# Antibody Fv designs against a bacterial AsnC family transcriptional regulator

The starting design was an antibody Fv whose heavy chain (HC) and light chain (LC) both met the target, a bacterial AsnC family transcriptional regulator. All structures and binding outcomes here were computed, not measured.

Target: MAQWTFLTNHAHVLMCVAENPNVRLRDVALQVGITERAAQRIVTELEEAGYLEREREGRRNSYRLHTAMPLRHPLDINHRVGELLAIFARPSEGTVAASTDE

Starting design: VH: DVKLVESGGGLVKPGGSLKLSCAASGFTFSSYYMSWVRQTPEKRLEWVAIIDRSTGKAYYSDSVKGRFTISRDNAKNTLYLQMSSLKSEDTAMYYCTRVYWTSDSPPYIDYWGQGTSVTVSS VL: DIQMTQSPASLSASVGETVTITCRASGNLGGILAWYQQKQGKSPQLLVYNADNLADGVPSRFSGSGSGTQYSLKINSLQPEDFGSYYCQHLGPNRSTFGGGTKLEIK

Computed backbone of the complex, before any changes:
């Protein structure tokens, strides 16, 4: 990487999934600028930490985000993932987090 | 309306096995994470295991990892706990619990079953 | 793993008194903390979720508060039906920890 950015690639992966809950890993990798292996590792890390879940349907994954989960760093922990993602969402479209699973 | 009914508890010798069941009704079972929590004779609550709603991904407390298996059958609205290599410290009341966890809420247990008693004794 | 220290372990109080039970965690919980009430011979029931939200049907004399590593359950104007045991819980993405419990006895 030639220069630093404000957000980690975990945040970038969450942004890709928020835009398209059915996104393919290869497209996540292209958008973030990382390898497919790195994208797969990040998705697994996000799932194990409770920020997303994958639904296995045989063909490919769809994702659900847990946008009410707190950010991880001690400086950020009083804020939720949904607050972070909302910075980048258009107000009229809402977010993927608006879907209910109940 | 939400109802969780555990069964399968009993007396078992150390090293033995037992399978607990939890019959769920009054809600869409496949939409919820489910967990097992146990209460020791000293009245301490201990988390045992949690299972996700659809993929069967499961997580275990360190005290039961490798010995217990949580599973679910969404077609039968039933949660299971297969217990093996039982020890005296596994003696407890075992509760089936429903975990509320949505896009808009972090997780918490919103309903508890009645419990089923497991006693491990020589 | 996060360790949870709940205090006091037991408490005696009179009807009409106000009591506070605390739960201290070894790490920041991000507000993901619940309180449960267990009456004698019964299963636990949810009182408070996400640190400060009352569950449906819970009397307003109960309140939860706290952030970070320290959380409290306050019961104003104790009633006879409030005696029993109280537990805090952090339910994380792949593990959970309960506090040790507080037995509340009404004098």
């Amino acid at each position: 990487m030639a220069q630093w950015t404000f957000l980690t690639n975990h945040a970038h992966v969450l942004m890709c999934v928020a835009e398209n809950p059915n996104v393919r890993l290869r497209d996540v990798a292209l958008q973030v600028g990382i390898t497919e292996r790195a994208a797969q590792r990040i998705v697994t890390e996000l799932e194990e930490a409770g920020y997303l879940e994958r639904e296995r349907e045989g063909r490919r994954n769809s994702y659900r985000l847990h946008t009410a989960m707190p950010l991880r760093h001690p400086l950020d922990i009083n804020h939720r993932v949904g607050e972070l993602l909302a910075i980048f969402a258009r107000p009229s479209e809402g977010t993927v987090a608006a879907s209910t699973d109940e | 309306d939400v109802k969780l009914v555990e069964s399968g508890g009993g007396l078992v010798k150390p090293g033995g096995s037992l399978k607990l069941s939890c019959a769920a009704s009054g809600f869409t079972f496949s939409s919820y994470y489910m967990s097992w929590v146990r209460q020791t004779p000293e009245k301490r609550l201990e988390w045992v295991a949690i299972i996700d709603r659809s993929t069967g991904k499961a997580y275990y407390s360190d005290s039961v990892k490798g010995r217990f298996t949580i599973s679910r059958d969404n077609a039968k609205n039933t949660l299971y706990l297969q217990m093996s290599s039982l020890k005296s410290e596994d003696t407890a009341m075992y509760y089936c619990t429903r975990v509320y966890w949505t896009s808009d809420s972090p997780p918490y247990i919103d309903y508890w079953g009645q419990g089923t008693s497991v006693t491990v004794s020589s | 793993d996060i360790q949870m220290t709940q205090s006091p372990a037991s408490l005696s109080a009179s009807v009409g008194e106000t009591v506070t039970i605390t739960c201290r965690a070894s790490g920041n919980l991000g507000g993901i903390l619940a309180w449960y009430q267990q009456k004698q011979g019964k299963s636990p029931q949810l009182l408070v979720y996400n640190a400060d939200n009352l569950a449906d049907g819970v009397p307003s004399r109960f309140s939860g508060s706290g952030s970070g590593t320290q959380y409290s359950l306050k019961i104003n104007s104790l009633q006879p039906e409030d005696f029993g045991s109280y537990y805090c819980q952090h339910l994380g993405p792949n593990r959970s920890t309960f506090g040790g419990g507080t037995k509340l006895e009404i004098k």

Residues are numbered sequentially along each chain. In CDR-H3, HC W101 lay against target G50, H66 and M69, while HC S103 hydrogen-bonded to target L65, T67 and A68. HC R53 and K57 formed salt bridges with target E53 and E47, respectively. The light chain covered target A49, G50, M69, P70 and I77.

## The CDR-H3 region and surrounding loops

The first design, HC T55→S + HC T102→V + LC N28→D, looked like a wash for predicted binding. HC 55 lost marginal contacts, HC V102 only grazed target H66, and LC D28 rested on target I77 as asparagine had. The starting design remained the current lead.

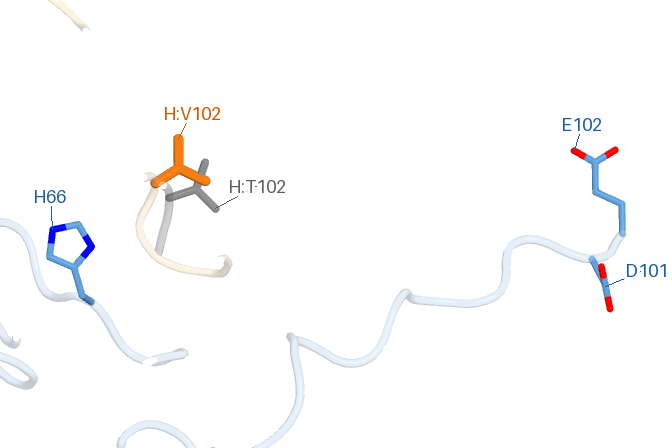
HC T102→V near target H66, D101 and E102, with the old side chain gray, the new one orange and target residues blue. These views use one predicted model apiece and draw its polar contacts as dashes; the text goes by what most predictions agree on, which may be fewer bonds.

With HC Y32→N + HC Y33→N + HC S103→T, the complex was predicted to be less stable. The tyrosines had lain against target E102 and E53, and losing their broad rings may have mattered. However, the mutant could not be placed reliably, and no mutation could be singled out.

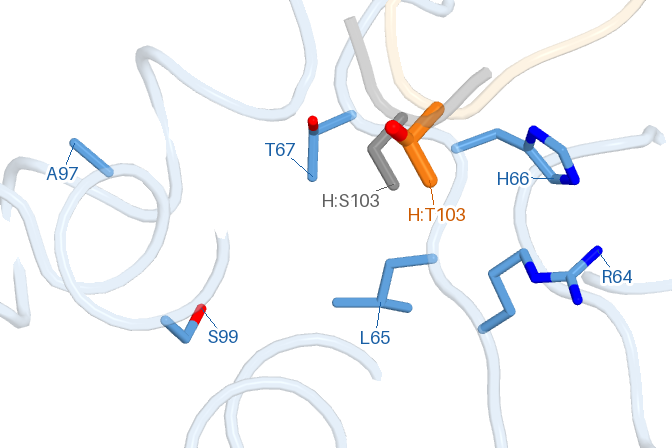
HC S103→T near target R64, L65, H66 and T67.

The computed effect of HC Y32→R + HC Y100→T + HC T102→H was neutral. HC R32 gained a salt bridge to target E102 and HC H102 settled against target D101 and E102, while HC P106 left target A68. Engaging the acidic tail apparently brought no net benefit.

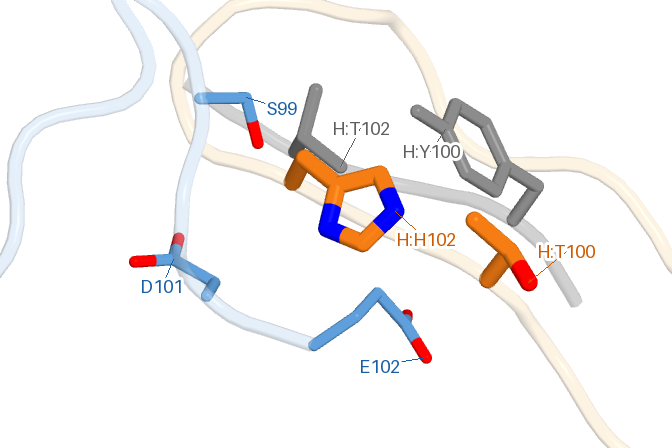
HC T102→H + HC Y100→T beside target S99, D101 and E102.

HC Y32→F + HC Y100→M + LC G30→Y counted as a loss for predicted binding. LC G30 had been close to target P70, I77 and R80, where a ring might not fit, but the new binding geometry was too uncertain to confirm this.

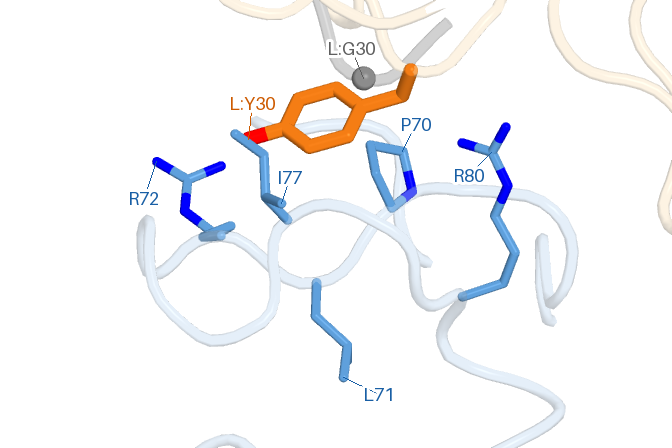
LC G30→Y among target P70, L71, R72, I77 and R80.

The HC W101→L + HC S105→G + LC I32→Y mutant looked like a large step backward in the model. No dependable arrangement emerged. HC W101 and LC I32 had both covered target M69, so reshaping them together may have spoiled that hydrophobic fit.

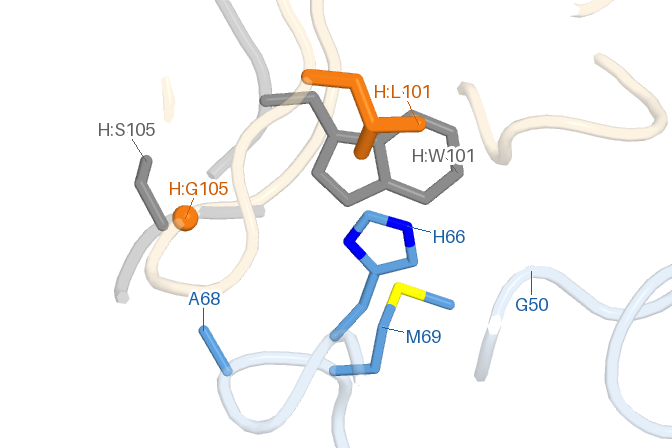
HC W101→L + HC S105→G near target G50, H66, A68 and M69.

Given HC R53→Y + HC Y100→F + LC P93→Y, a less stable complex was expected. The design removed the arginine paired with target E53 and the compact proline seated against target A49 and G50. Without a trustworthy structure, the cause remained open.

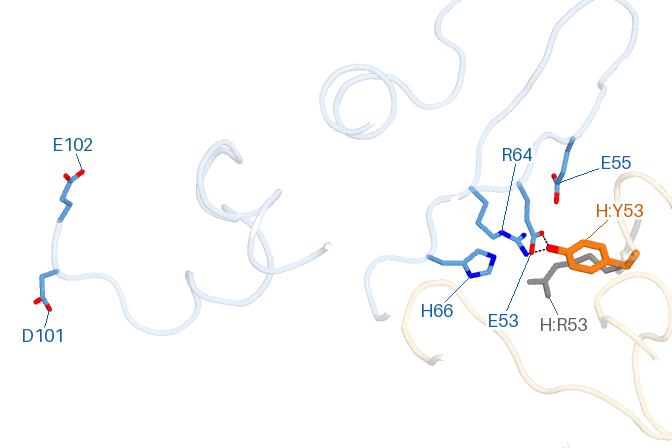
HC R53→Y near target E53, E55, R64 and H66.

The predicted effect of HC W101→F alone was favorable. Phenylalanine kept the contacts with target G50, H66 and M69 but gave up the hydrogen bond to H66. The contacts did not explain the gain, though the smaller ring may have fitted more easily. This design became the current lead.

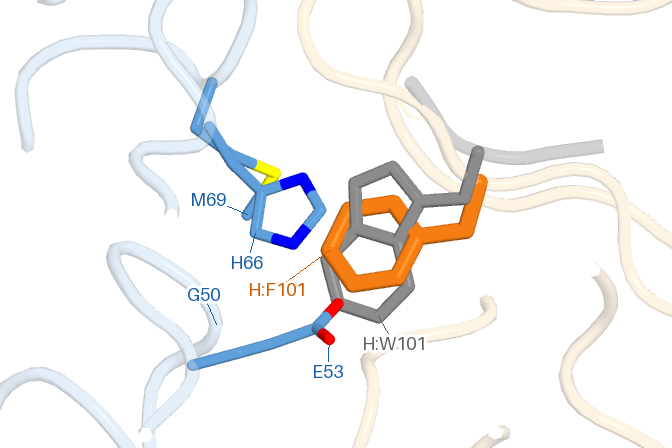
HC W101→F beside target G50, E53, H66 and M69.

HC R53→G + HC S103→N + LC N28→F rated as a heavy loss for modelled binding. The original residues had supplied the salt bridge to target E53, backbone bonds to target T67 and A68, and contact with target I77. The mutant's position was unresolved, leaving unclear which disruption mattered.

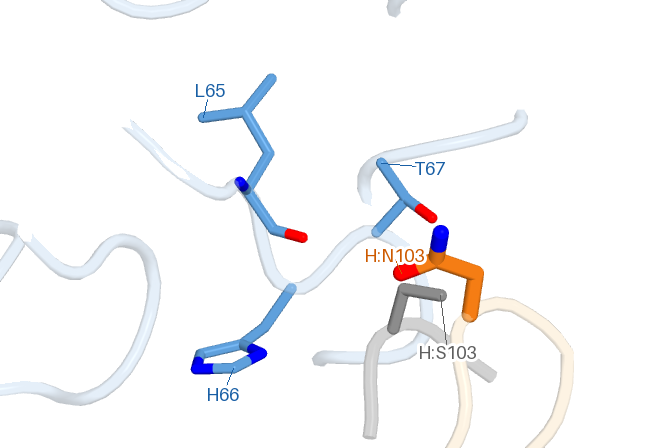
HC S103→N near target L65, H66 and T67.

The HC S54→K + HC S103→H + LC N28→D mutant appeared level with the current lead in the predictions. HC H103 retained the backbone bonds and reached target T100, and LC D28 stayed against target I77. HC K54 brought positive charge near target R64, possibly offsetting any gain.

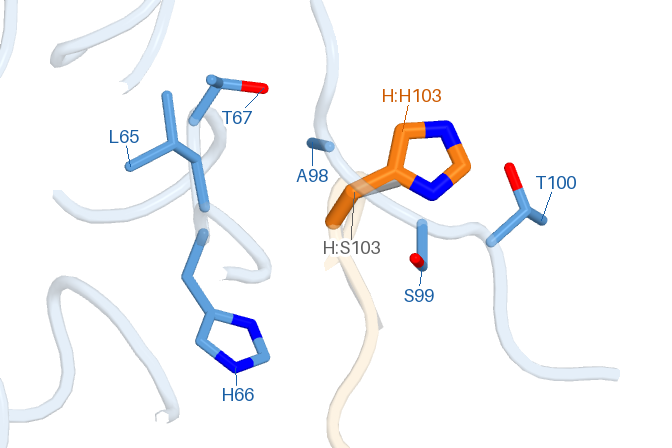
HC S103→H near target L65, H66, T67 and T100.

## The CDR-H2, CDR-L1 and CDR-H1 flanks

With HC T55→S alone, the complex was computed to be about as stable as before. Threonine had merely brushed target R54 and serine made no lasting contact, suggesting that the methyl group contributed little.

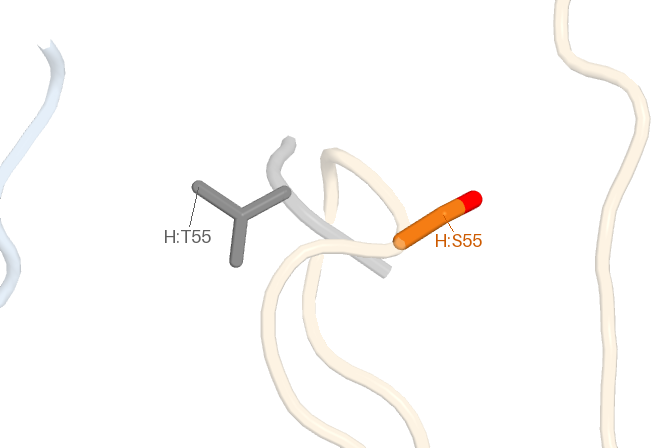
HC T55→S, with the old binder overlaid on the new pose and no target residue close enough to draw.

The modelled effect of LC G31→N on binding was neutral. Glycine had made no consistent contact, and asparagine only skimmed target R80, apparently too lightly to matter.

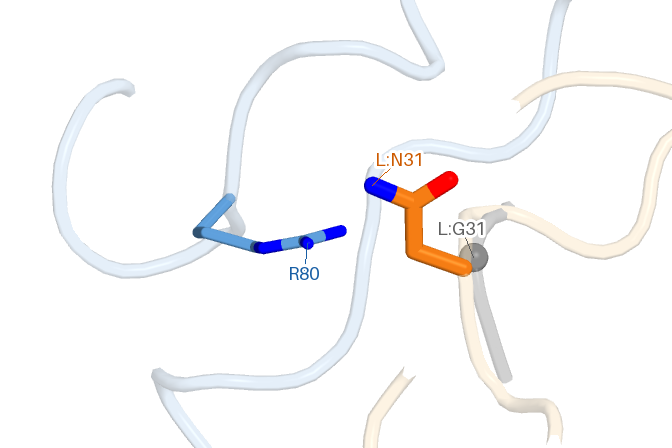
LC G31→N beside target R80.

HC Y33→I was a setback for predicted binding. Tyrosine had both lain against and hydrogen-bonded to target E53, whereas isoleucine hardly reached it. A shorter, nonpolar side chain cannot donate that bond, which probably explained the loss.

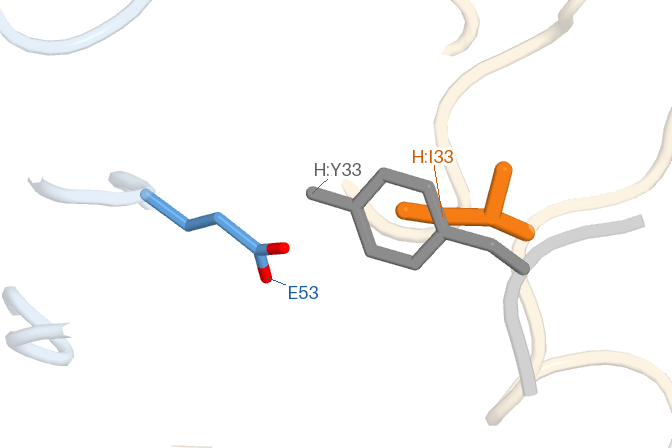
HC Y33→I beside target E53.

## The target's strands and adjoining loop

The HC D52→G + HC S103→T + LC G30→S mutant looked like an improvement in predicted binding. HC T103 kept the backbone bonds and added a hydrogen bond to the target L65 backbone. LC S30 exchanged glycine's bond to target R80 for contact with target P70 and a bond to the I77 backbone. HC 52 had no persistent contact either way.

Elsewhere, HC K57 gained a salt bridge to target E48 and LC N28 a hydrogen bond to target N78, while some packing at target G50, A68 and M69 was lost. The new polar contacts may have outweighed this, though no mutation could be credited alone. All three were carried forward in the current lead.

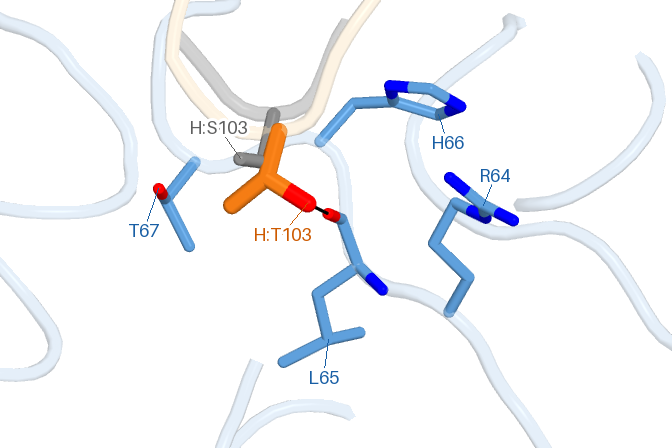
HC S103→T alongside target R64, L65, H66 and T67.

Once the binder acquired HC R53→S + HC T55→S + LC G92→Y, the complex was predicted to be more stable. HC R53 had paired with target E53 but sat near the positive target R64. Serine hydrogen-bonded to both, plausibly relieving repulsion. LC Y92 covered target M69 and P70, which glycine had not engaged, and LC S30 gained a bond to target R80. HC S55 made only glancing contacts. The contributions were not separated, and the whole set entered the current lead.

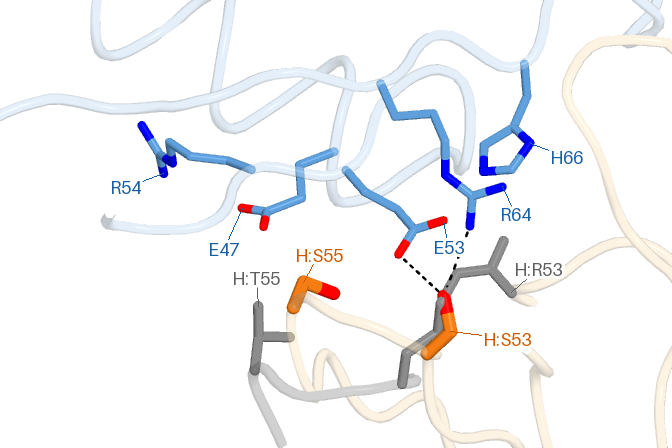
HC R53→S + HC T55→S near target E47, E53, R54, R64 and H66.

The computed effect of the reversion HC F101→W was strongly unfavorable. Tryptophan kept target H66 and M69 and added G50, while HC P107 reached target M69 and LC Y92 bonded to target Y51. These gains did not account for the decline, but the result again suggested that the larger ring fitted less well.

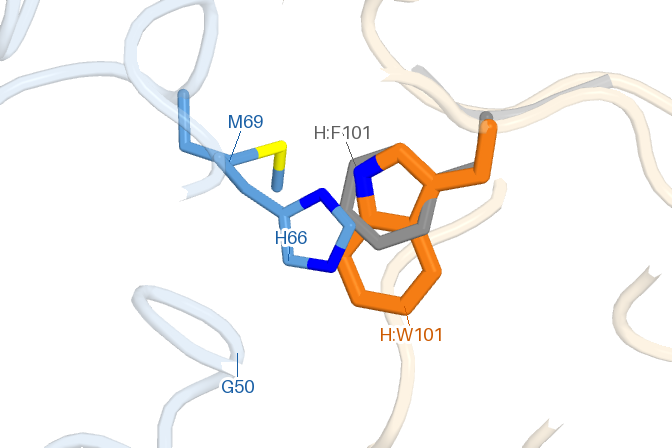
HC F101→W beside target G50, H66 and M69.

HC T103→K rated as neutral for predicted binding and was not kept. Lysine lost the bond to target L65 but lay along target T67 and preserved the backbone bonds, while HC S54 gained a bond to target R64. This position seemed to act mainly through its backbone.

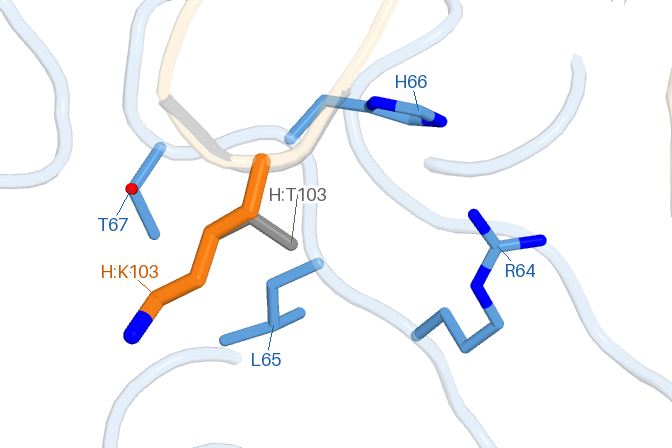
HC T103→K near target R64, L65, H66 and T67.

## The complete interface

The best design carried HC D52→G + HC R53→S + HC T55→S + HC W101→F + HC S103→T + LC G30→S + LC G92→Y. Its predicted binding was far better than that of the start, with moderate confidence in the modelled interface.

Final design: VH: DVKLVESGGGLVKPGGSLKLSCAASGFTFSSYYMSWVRQTPEKRLEWVAIIGSSSGKAYYSDSVKGRFTISRDNAKNTLYLQMSSLKSEDTAMYYCTRVYFTTDSPPYIDYWGQGTSVTVSS VL: DIQMTQSPASLSASVGETVTITCRASGNLSGILAWYQQKQGKSPQLLVYNADNLADGVPSRFSGSGSGTQYSLKINSLQPEDFGSYYCQHLYPNRSTFGGGTKLEIK

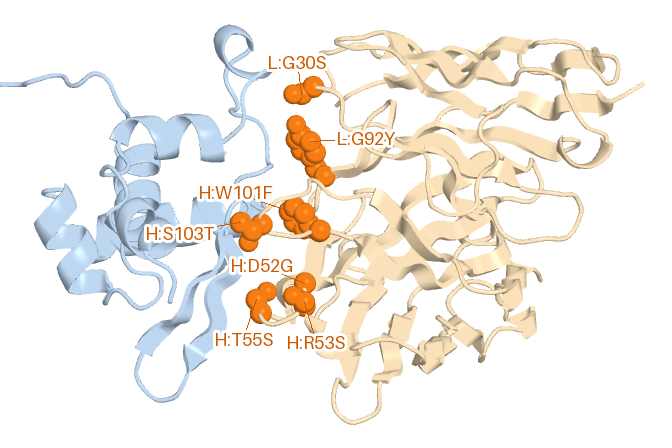
The final complex, with the target pale blue, the binder pale orange and side chains differing from the start as orange spheres.

At the center, the predictions favored phenylalanine over tryptophan at HC 101, against target H66 and M69. They also favored an HC 103 backbone paired with target T67 and A68, an arrangement that serine, threonine, histidine and lysine all supported. Near target E53, the preference was for uncharged hydrogen-bond donors: tyrosine at HC 33 and, within a combined change, serine at HC 53. On the light chain, also in combinations, the favored residues were a small polar one at LC 30, facing target I77 and R80, and tyrosine at LC 92 over target M69 and P70.

The predictions argued most directly against tryptophan at HC 101 and isoleucine at HC 33. Aromatic residues at LC 28, 30, 32 and 93 appeared only in poorer designs, though never alone, and extra contact with the target's acidic tail brought no predicted gain.